A good binder for this target has to satisfy several kinds of chemistry at once. The site on large ribosomal subunit protein eL22, from Plasmodiophoridae, places an acidic residue beside small greasy ones, sets two tyrosines nearby, and borders them with lysines and glutamates. A side chain that suits one patch may be wasted, or unwelcome, a few ångströms away. The binder is a nanobody, a single antibody domain that reaches its target mainly through three loops, CDR1, CDR2 and CDR3. Every structure and every verdict below is a prediction model's reading of the interface, not a laboratory measurement.

Target sequence: MAVTKRKTEKVPAGKKSAVKLSINCEVPVADGIFDMAAFETYLNERIKINGKTGVLGDNVVLSRDGKAVNVQCNIQFSKRYLKYLTQKFLKKHQLRDYIRVIADTKTSYKLKYFSIEKKEDEGK
Starting nanobody: QVQLQESGGGLVQAGGSLRLSCAASGSTIRRYIATWYRQAPGKQREWVATMLPNGRLFYASSVEGRFTLSRDNAKNTVYLQMNSLKPEDTAVYYCNLRRGDDNYWGQGTQVTVSS

In silico complex, binder last:
Amino acid sequence: MAVTKRKTEKVPAGKKSAVKLSINCEVPVADGIFDMAAFETYLNERIKINGKTGVLGDNVVLSRDGKAVNVQCNIQFSKRYLKYLTQKFLKKHQLRDYIRVIADTKTSYKLKYFSIEKKEDEGK
Amino acid sequence: QVQLQESGGGLVQAGGSLRLSCAASGSTIRRYIATWYRQAPGKQREWVATMLPNGRLFYASSVEGRFTLSRDNAKNTVYLQMNSLKPEDTAVYYCNLRRGDDNYWGQGTQVTVSS
Repeated sequence: MAVTKRKTEKVPAGKKSAVKLSINCEVPVADGIFDMAAFETYLNERIKINGKTGVLGDNVVLSRDGKAVNVQCNIQFSKRYLKYLTQKFLKKHQLRDYIRVIADTKTSYKLKYFSIEKKEDEGK
Repeated sequence: QVQLQESGGGLVQAGGSLRLSCAASGSTIRRYIATWYRQAPGKQREWVATMLPNGRLFYASSVEGRFTLSRDNAKNTVYLQMNSLKPEDTAVYYCNLRRGDDNYWGQGTQVTVSS
């Protein structure tokens, strides 16, 4: 039985597939708390290619347009992996309590602030 | 429904100081991300400074060392102390409070720095 649903299909090893992912950082960037350059550097350093970090070469091309980071991949690179790295970046910069990574489209995420429903503790 | 009122703007000579206030009503400011922006005529709105709920502060490089963002939770007010003002600081200054999908703006207060 052929597995043809692209939503869950991984790219076969050894052959390139154009995977284009993005993450929209507009809101926290506009508020000055999210450093796009630092995030792009983080991704460049932390994305693993064949078990090694820091060696993107032509396999993964990072770019940004002032509000989003784009990831163009010729190798297997999952949307979930992008979310994972983004959450690690937020945690490293102590922003995880304030910023969520939310699916936007099938190939993108966006950063949003938490809706904090924890009231001031009214006490006992 | 949160409402914000900026005040403290005015005309000042270069090198002078002003303190802007952003008084909030309708909710406490403690849990909001507080941000100041400014907009000069014919230019895009520019980020100035942000305070996270835990008190962590961020400043634009153009104002760092000269501006100080603070808040007084008892008065439910956010402040922007602006020292060593320059003509390029001339703009309408806007206070913003954000939490989740909540996004509240004040009406702005004019700051004019003459040379």

Residues are numbered sequentially along each chain as shown, not by an antibody scheme. In the starting model, the target's Asp31 is the busiest point: the binder's Tyr37, Trp47, Thr50 and Arg98 all bond to it. CDR2 covers the target's Ile33 and Tyr98, while CDR3 runs beside Phe114 and pairs its Asp101 with the target's Lys112.

### Position 52, leucine to glycine

What does the middle of CDR2 gain or lose when a greasy side chain is removed altogether, as in Leu52→Gly? Predicted binding is greatly reduced, and the working design stays as it was. Leu52 rests against the target's Ile33 and Tyr98. With glycine there, the model no longer settles on a placement of the binder that it trusts, so there are no new contacts to read. A likely reason is that glycine has no side chain with which to cover those two nonpolar surfaces.

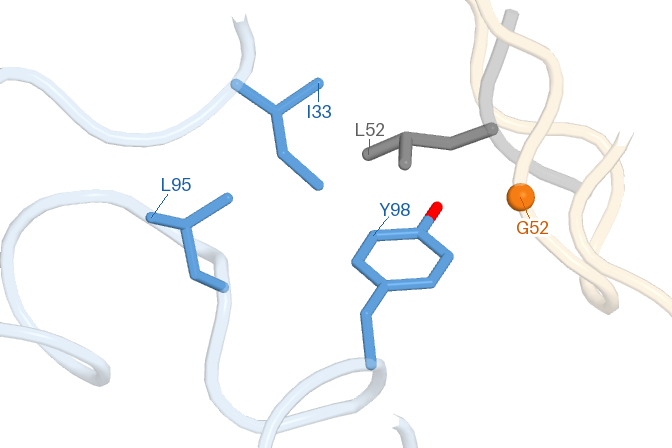
Close-up of Leu52→Gly, with the old side chain in gray, the new residue in orange and the target's Ile33, Leu95 and Tyr98 in blue. Each close-up shows one of several predicted models, with close polar atoms joined by dashes; a bond that most other predictions lack is treated as absent in the text.

### Positions 31 and 99, two arginines replaced

How does the interface respond when CDR1 and CDR3 each give up an arginine, in Arg31→Leu/Arg99→Asn? This candidate is predicted to bind more tightly, and both substitutions are carried forward. Arg31 had only slight contact with the target's Lys118 and Glu120, whereas Leu31 lies against Lys118. Arg99 had brushed Phe114; Asn99 hydrogen-bonds to the backbone of Ile116. Arg56 of the binder also gains a bond to the backbone of Gln94. The likeliest inference is that two loosely engaged charges have given way to better-fitted contacts, though the pair was tried together and the credit cannot be divided.

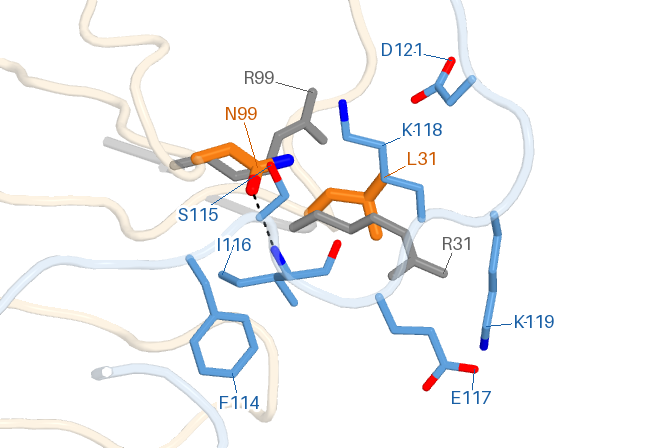
Close-up of Arg31→Leu and Arg99→Asn, with the target's Phe114, Ser115, Ile116, Glu117, Lys118, Lys119 and Asp121.

### Positions 54 and 101, polar to greasy

Could leucine serve in place of two polar residues, one in CDR2 and one in CDR3, as Asn54→Leu/Asp101→Leu? The double substitution is predicted to weaken binding severely, so it is dropped. Asn54 had both hydrogen-bonded to the target's Tyr98 and rested against it; Leu54 only grazes that ring. Asp101 had held a salt bridge with Lys112, and Leu101 has no lasting contact. Arg56 loses its bond to Gln94, while Phe58 gains some contact with Gly32. Leucine can neither hydrogen-bond through its side chain nor carry a charge, which probably matters here, but this candidate alone cannot say which position costs more.

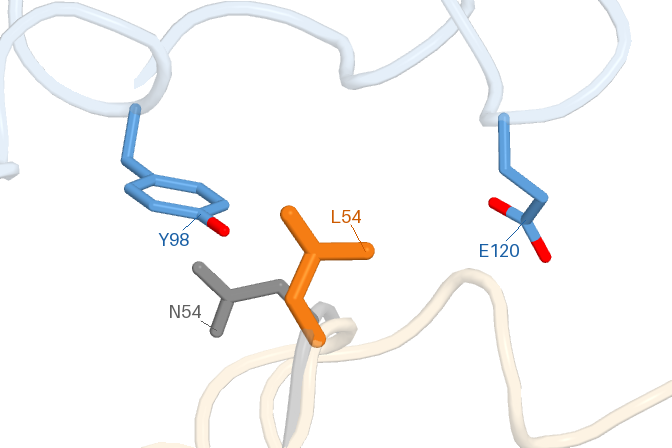
Close-up of Asn54→Leu, with the target's Tyr98 and Glu120.

### Positions 32 and 33, a more polar CDR1

What if two neighboring nonpolar or aromatic residues in CDR1 become small and polar, as Tyr32→Asn/Ile33→Thr? The change is predicted to be beneficial, and the working design now carries both. The contacts say little about why. Neither Tyr32 nor Asn32 holds a steady contact with the target, and Thr33 sits against the target's Tyr113 just as Ile33 did. The one visible gain is elsewhere, where the binder's Arg98 now also touches Val27. The pair must share the credit, and the reason remains open.

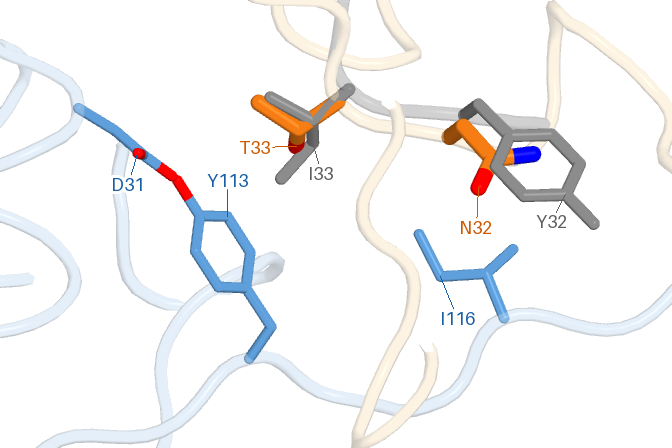
Close-up of Tyr32→Asn and Ile33→Thr, with the target's Asp31, Tyr113 and Ile116.

### Position 53, proline to aspartate

Beside the target's Tyr98, would a charged residue do as well as a compact nonpolar one, in Pro53→Asp? The answer is a plain loss: the candidate is predicted to bind more weakly, and Pro53 stays. Proline leans on both Tyr98 and Ile116, whereas Asp53 has little more than glancing contact with either. CDR1 offers some compensation, with Arg30 touching Ile116 and Asn32 reaching Tyr113 and the backbone of Phe114, but it is evidently not enough. An acid is probably a poor match for this largely nonpolar surface.

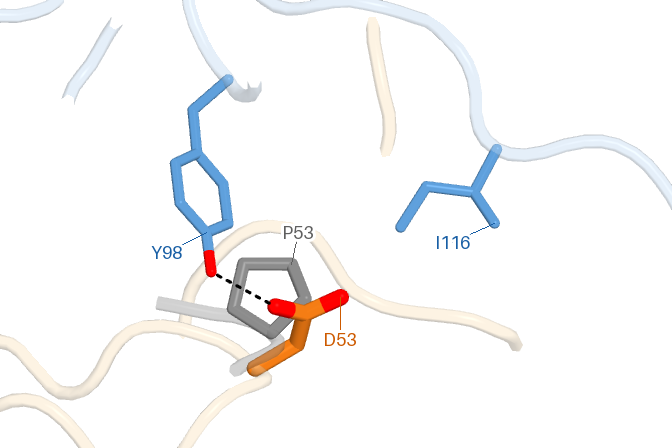
Close-up of Pro53→Asp, with the target's Tyr98 and Ile116.

### Position 54, asparagine to serine

Is a smaller polar side chain an adequate stand-in at the tip of CDR2, as in Asn54→Ser? Predicted binding falls sharply, and the working design keeps its asparagine. Asn54 hydrogen-bonds to the target's Tyr98 and rests against its ring. Ser54 does neither, and is left with a faint contact to Asp31 in a binder that the model now places differently. Serine is polar too, so polarity alone does not seem to suffice; its shorter reach may be the problem. Because the whole pose has moved, that remains a tentative reading.

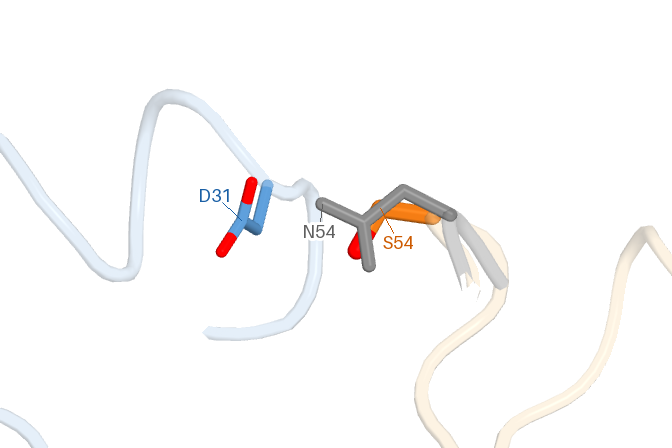
Close-up of Asn54→Ser, with the old binder laid onto the new pose and the target's Asp31 shown.

### Positions 28 and 101, trimming two loops

How much depends on a threonine in CDR1 and an acid in CDR3 when both are cut back, as Thr28→Gly/Asp101→Ala? This candidate is predicted to be deleterious, and neither substitution is kept. Thr28 had only a slight touch on the target's Lys118, which glycine gives up. Asp101 had a salt bridge with Lys112, and Ala101 has no steady contact at all. Asn32 picks up Ile116 and the backbone of Phe114 without rescuing the result. Losing the charge pair is the more obvious suspect, although the two changes were never separated.

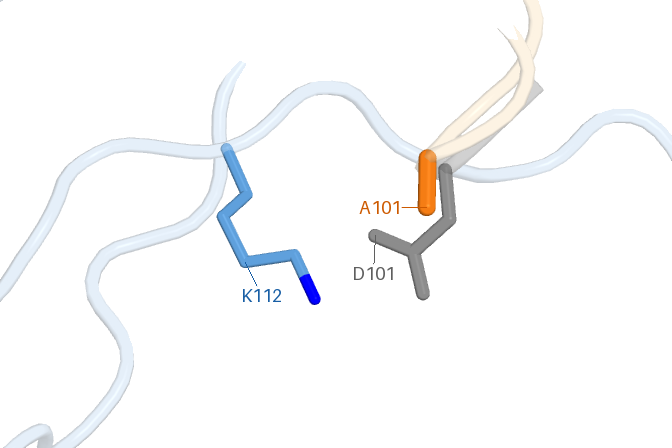
Close-up of Asp101→Ala, with the target's Lys112.

### Position 98, arginine to lysine

Opposite the target's Asp31, does it matter which positive side chain CDR3 presents, if Arg98→Lys is made? It appears to: the substitution is predicted to strengthen binding, and Lys98 joins the working design. Arg98 had paired with Asp31 while touching Val27 and Tyr113. Lys98 keeps the salt bridge and the contact with Tyr113 but gives up Val27. The preserved positive charge explains why the pairing survives. Why the model prefers lysine, with one contact fewer, is not something the contacts reveal.

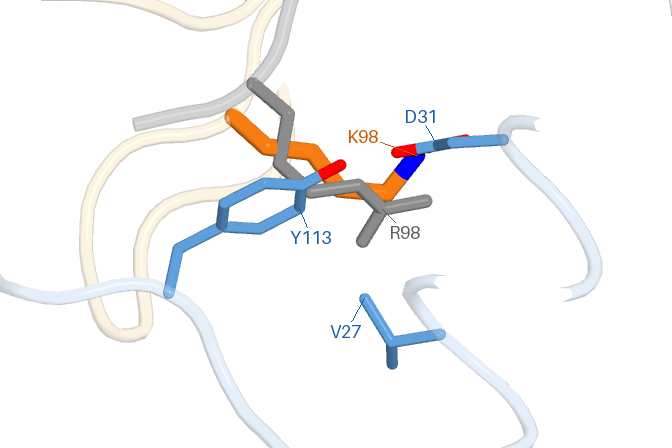
Close-up of Arg98→Lys, with the target's Val27, Asp31 and Tyr113.

### Positions 35 and 98, greasier around an acid

Can bulkier nonpolar side chains replace a threonine and a lysine near Asp31, in Thr35→Met/Lys98→Leu? Together they are predicted to weaken binding by a large margin, and the working design is unchanged. Leu98 still lies against the target's Tyr113, but the salt bridge to Asp31 is gone. Met35 presses on Asp31, where Thr35 had made only light contact, and the binder's Tyr37 loses its hold on Ala30. Leaving an acid without its charged partner is a probable cost, though the methionine may contribute as well.

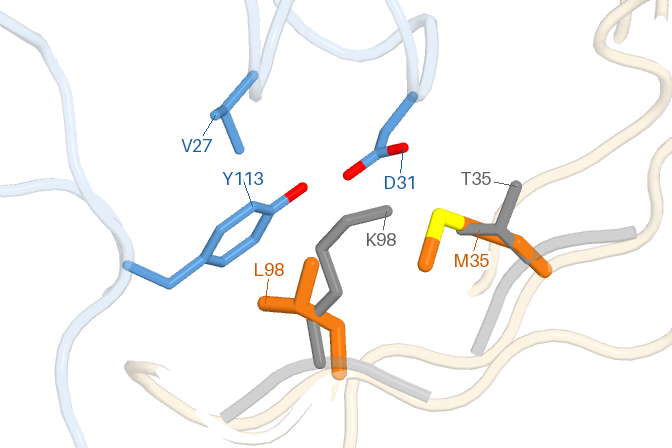
Close-up of Thr35→Met and Lys98→Leu, with the target's Val27, Asp31 and Tyr113.

### Positions 31 and 52, an acid and a shorter side chain

What follows from putting a negative charge in CDR1 while trimming CDR2 by one carbon, as Leu31→Glu/Leu52→Val? Predicted binding drops steeply, and both leucines remain. Yet the listed contacts hardly change: Glu31 still lies along the target's Ile116, and Val52 still meets Tyr98. A charged group against a greasy isoleucine is plausibly unfavorable, but the contacts do not account for so large a fall, nor do they show which substitution drives it.

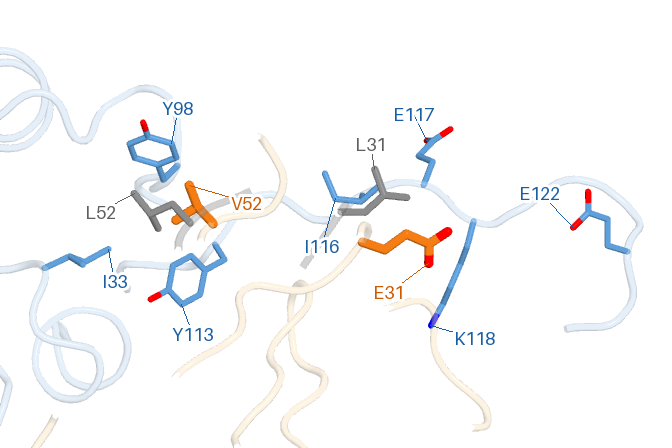
Close-up of Leu31→Glu and Leu52→Val, with the target's Ile33, Tyr98, Tyr113, Ile116, Glu117, Lys118 and Glu122.

### Positions 31 and 58, reshaping two nonpolar contacts

Would a large aromatic in CDR1 and a branched aliphatic in CDR2 serve this surface, as Leu31→Tyr/Phe58→Ile? The pair is predicted to bind more weakly than the working design and is not adopted. On paper Tyr31 does more than Leu31, which touches Ile116: it adds Lys118 and a hydrogen bond to Glu122. Ile58 keeps the contact that Phe58 makes with the target's Ile33. The longer contact list therefore fails to explain the loss. One possibility is that isoleucine, lacking an aromatic ring, fills its place less well, but no candidate tests that alone.

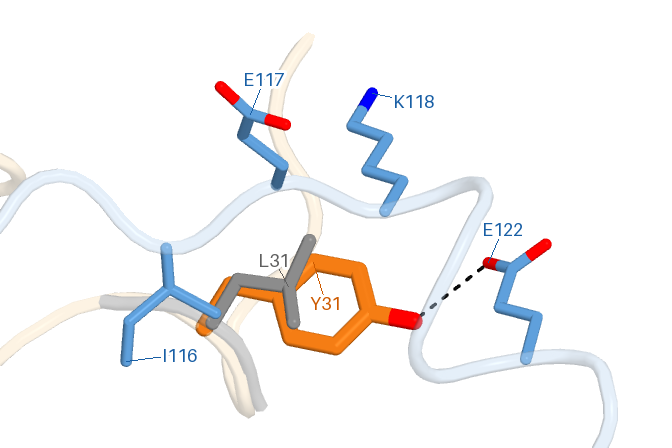
Close-up of Leu31→Tyr, with the target's Ile116, Glu117, Lys118 and Glu122.

### Position 99, asparagine to arginine

With the rest of the interface now altered, what does a long positive side chain do at this CDR3 position, in Asn99→Arg? Predicted binding is essentially unchanged, so the working design keeps Asn99. Both residues hydrogen-bond to the backbone of the target's Ile116. Asparagine also rests against that isoleucine, while Arg99 instead forms a salt bridge with Glu117. Thr35, Thr50 and Lys98 gain contact with Asp31 as well. It seems that the new charge pair merely offsets what is given up; an extra salt bridge is no guarantee of tighter predicted binding.

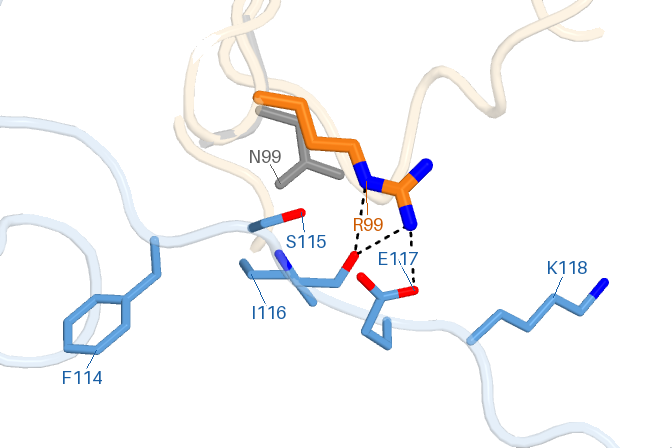
Close-up of Asn99→Arg, with the target's Phe114, Ser115, Ile116, Glu117 and Lys118.

### Positions 30 and 100, two new acids

Can CDR3 accept a charged side chain where it has none, in a candidate carrying Arg30→Asp/Gly100→Glu? The combination is predicted to be deleterious and goes no further. Gly100 and the target's Phe114 are joined backbone to backbone by a hydrogen bond. Glu100 loses that link, though it touches Phe114 and forms a salt bridge with the target's Arg100. Neighboring Asn99 also lets go of Ile116. Arg30 had only brushed Glu122, and Asp30 has no steady contact. The added bulk at position 100 may disturb the loop, but with two substitutions present that is only a suspicion.

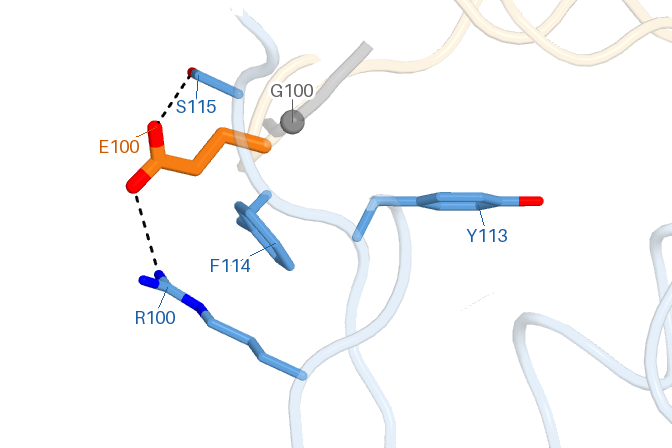
Close-up of Gly100→Glu, with the target's Arg100, Tyr113, Phe114 and Ser115.

### Position 100, glycine to serine

And if the side chain added at this spot is small and uncharged, as in Gly100→Ser? Even so, the substitution is predicted to weaken binding, and glycine is retained. The backbone hydrogen bond to the target's Phe114 disappears again. Ser100 rests against Ser115 instead, Lys98 gains contact with Asp31, and Asn99 no longer lies against Ile116. Since this candidate changes one residue only, the loss belongs to position 100. The likely inference is that there is little room for any side chain here.

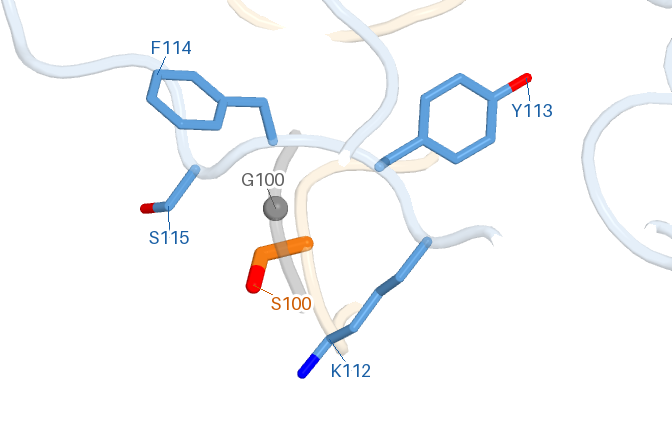
Close-up of Gly100→Ser, with the target's Lys112, Tyr113, Phe114 and Ser115.

### Position 33, threonine to valine

Does the hydroxyl of Thr33 matter, given that Thr33→Val swaps it for a methyl group of similar size? Apparently not much: the substitution is predicted to be neutral, and the working design stands. Threonine and valine both rest against the target's Tyr113, and the only addition is a contact between Thr35 and Asp31. Similar shape probably explains the similar result.

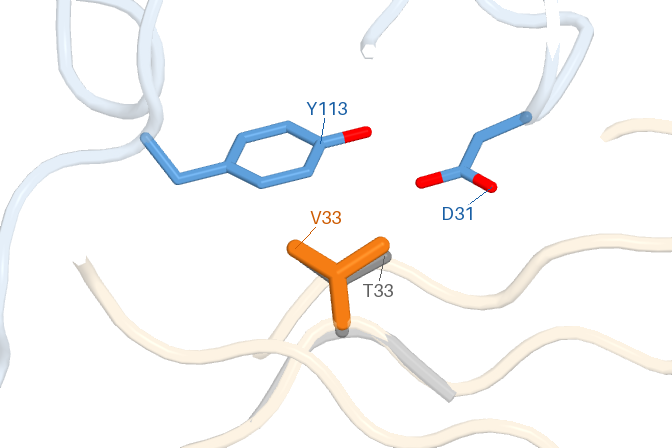
Close-up of Thr33→Val, with the target's Asp31 and Tyr113.

### Positions 31 and 102, two mild swaps

How sensitive is the interface to a reshaped aliphatic in CDR1 and a lost charge in CDR3, as Leu31→Ile/Asp102→Ser? Taken together, they leave predicted binding about where it was, and neither is adopted. Ile31 makes slighter contact with the target's Ile116 than Leu31 does. Position 102 has no steady contact with the target in either form, which may be why losing its charge passes without visible effect.

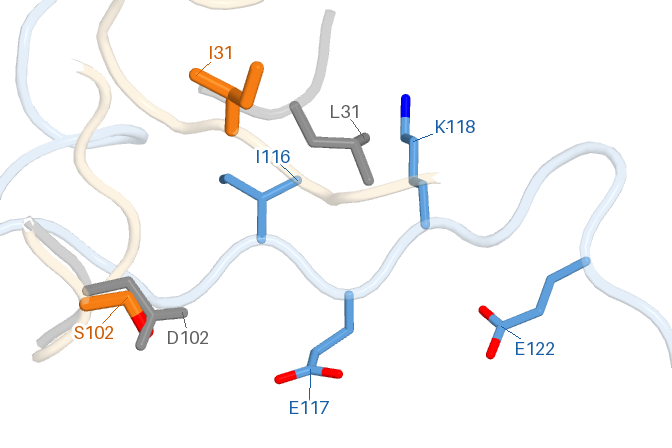
Close-up of Leu31→Ile and Asp102→Ser, with the target's Ile116, Glu117, Lys118 and Glu122.

### Positions 30 and 33, lysines in CDR1

Might another positive charge near Asp31 help, in Arg30→Lys/Thr33→Lys? The candidate is predicted to bind more weakly, and the working design holds. Lys33 does form a salt bridge with the target's Asp31 and keeps contact with Tyr113. However, Tyr37 loses its contact with Ala30, and Lys30 gives up the slight touch that Arg30 had on Glu122. Asp31 already has a partner in Lys98, so a second lysine may add little while disturbing its neighbors.

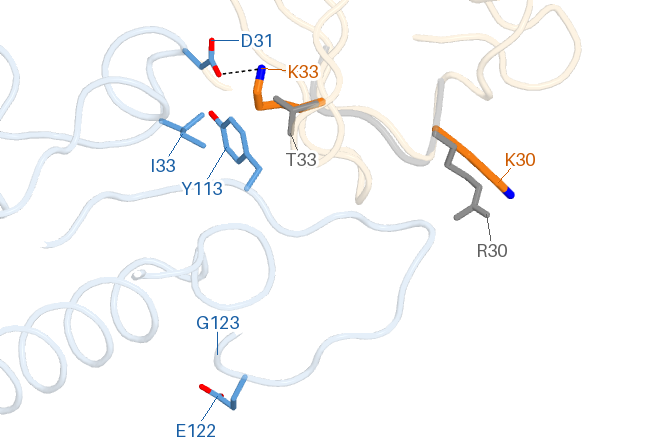
Close-up of Arg30→Lys and Thr33→Lys, with the target's Asp31, Ile33, Tyr113, Glu122 and Gly123.

### Position 35, threonine to arginine

What if the extra positive charge comes from Thr35→Arg instead? Binding is predicted to be far weaker, and Thr35 remains. Arg35 captures Asp31 with a salt bridge of its own, but Lys98 loses the one it had, and Tyr37 again comes away from Ala30. The two positive side chains probably compete for a single acid, so one pairing replaces another.

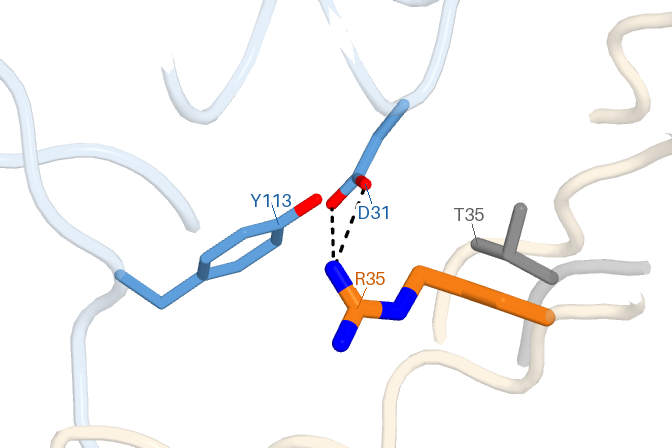
Close-up of Thr35→Arg, with the target's Asp31 and Tyr113.

### The design that remains

The overall best is the candidate that introduced Lys98. It differs from the starting nanobody by Arg31→Leu, Tyr32→Asn, Ile33→Thr, Arg98→Lys and Arg99→Asn, and is predicted to bind far more tightly than that start.

Final nanobody: QVQLQESGGGLVQAGGSLRLSCAASGSTIRLNTATWYRQAPGKQREWVATMLPNGRLFYASSVEGRFTLSRDNAKNTVYLQMNSLKPEDTAVYYCNLKNGDDNYWGQGTQVTVSS

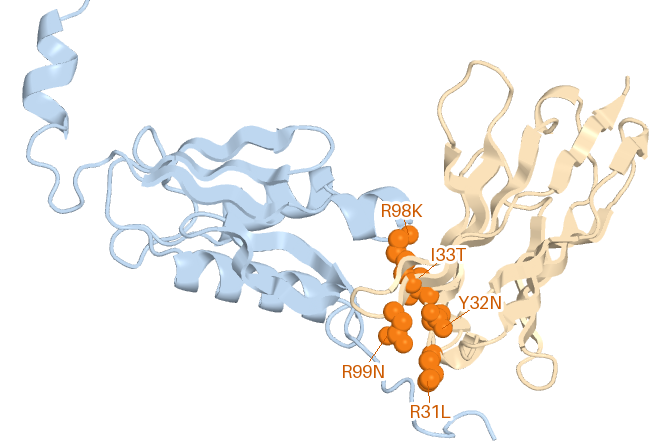
The whole final complex, with the target in pale blue, the binder in pale orange and the side chains that differ from the start as orange spheres.

### What this target wants from a binder

The predictions favor one well-placed positive charge facing the target's Asp31. Lysine at position 98 does better than arginine, and further positive charges at 33 or 35 accompany losses. Position 35 is best left as a small threonine, and Tyr37 should keep its contact with Ala30.

In CDR2, they favor leucine at 52, proline at 53 and asparagine at 54, which together cover Tyr98; glycine, aspartate and serine, respectively, each fail there when tried alone. Position 100 favors glycine, whose backbone bond to Phe114 is lost with either side chain tried.

Other advice is less certain. Asp101 probably earns its place by pairing with Lys112, but it was only ever replaced alongside another residue. An aliphatic side chain seems to suit position 31, again judged only from paired changes. Positions 33 and 99 are more forgiving: threonine or valine serves at the first, asparagine or arginine at the second. Above all, avoid judging a substitution by the number of contacts it adds, since several candidates here gain bonds and are still predicted to bind more weakly.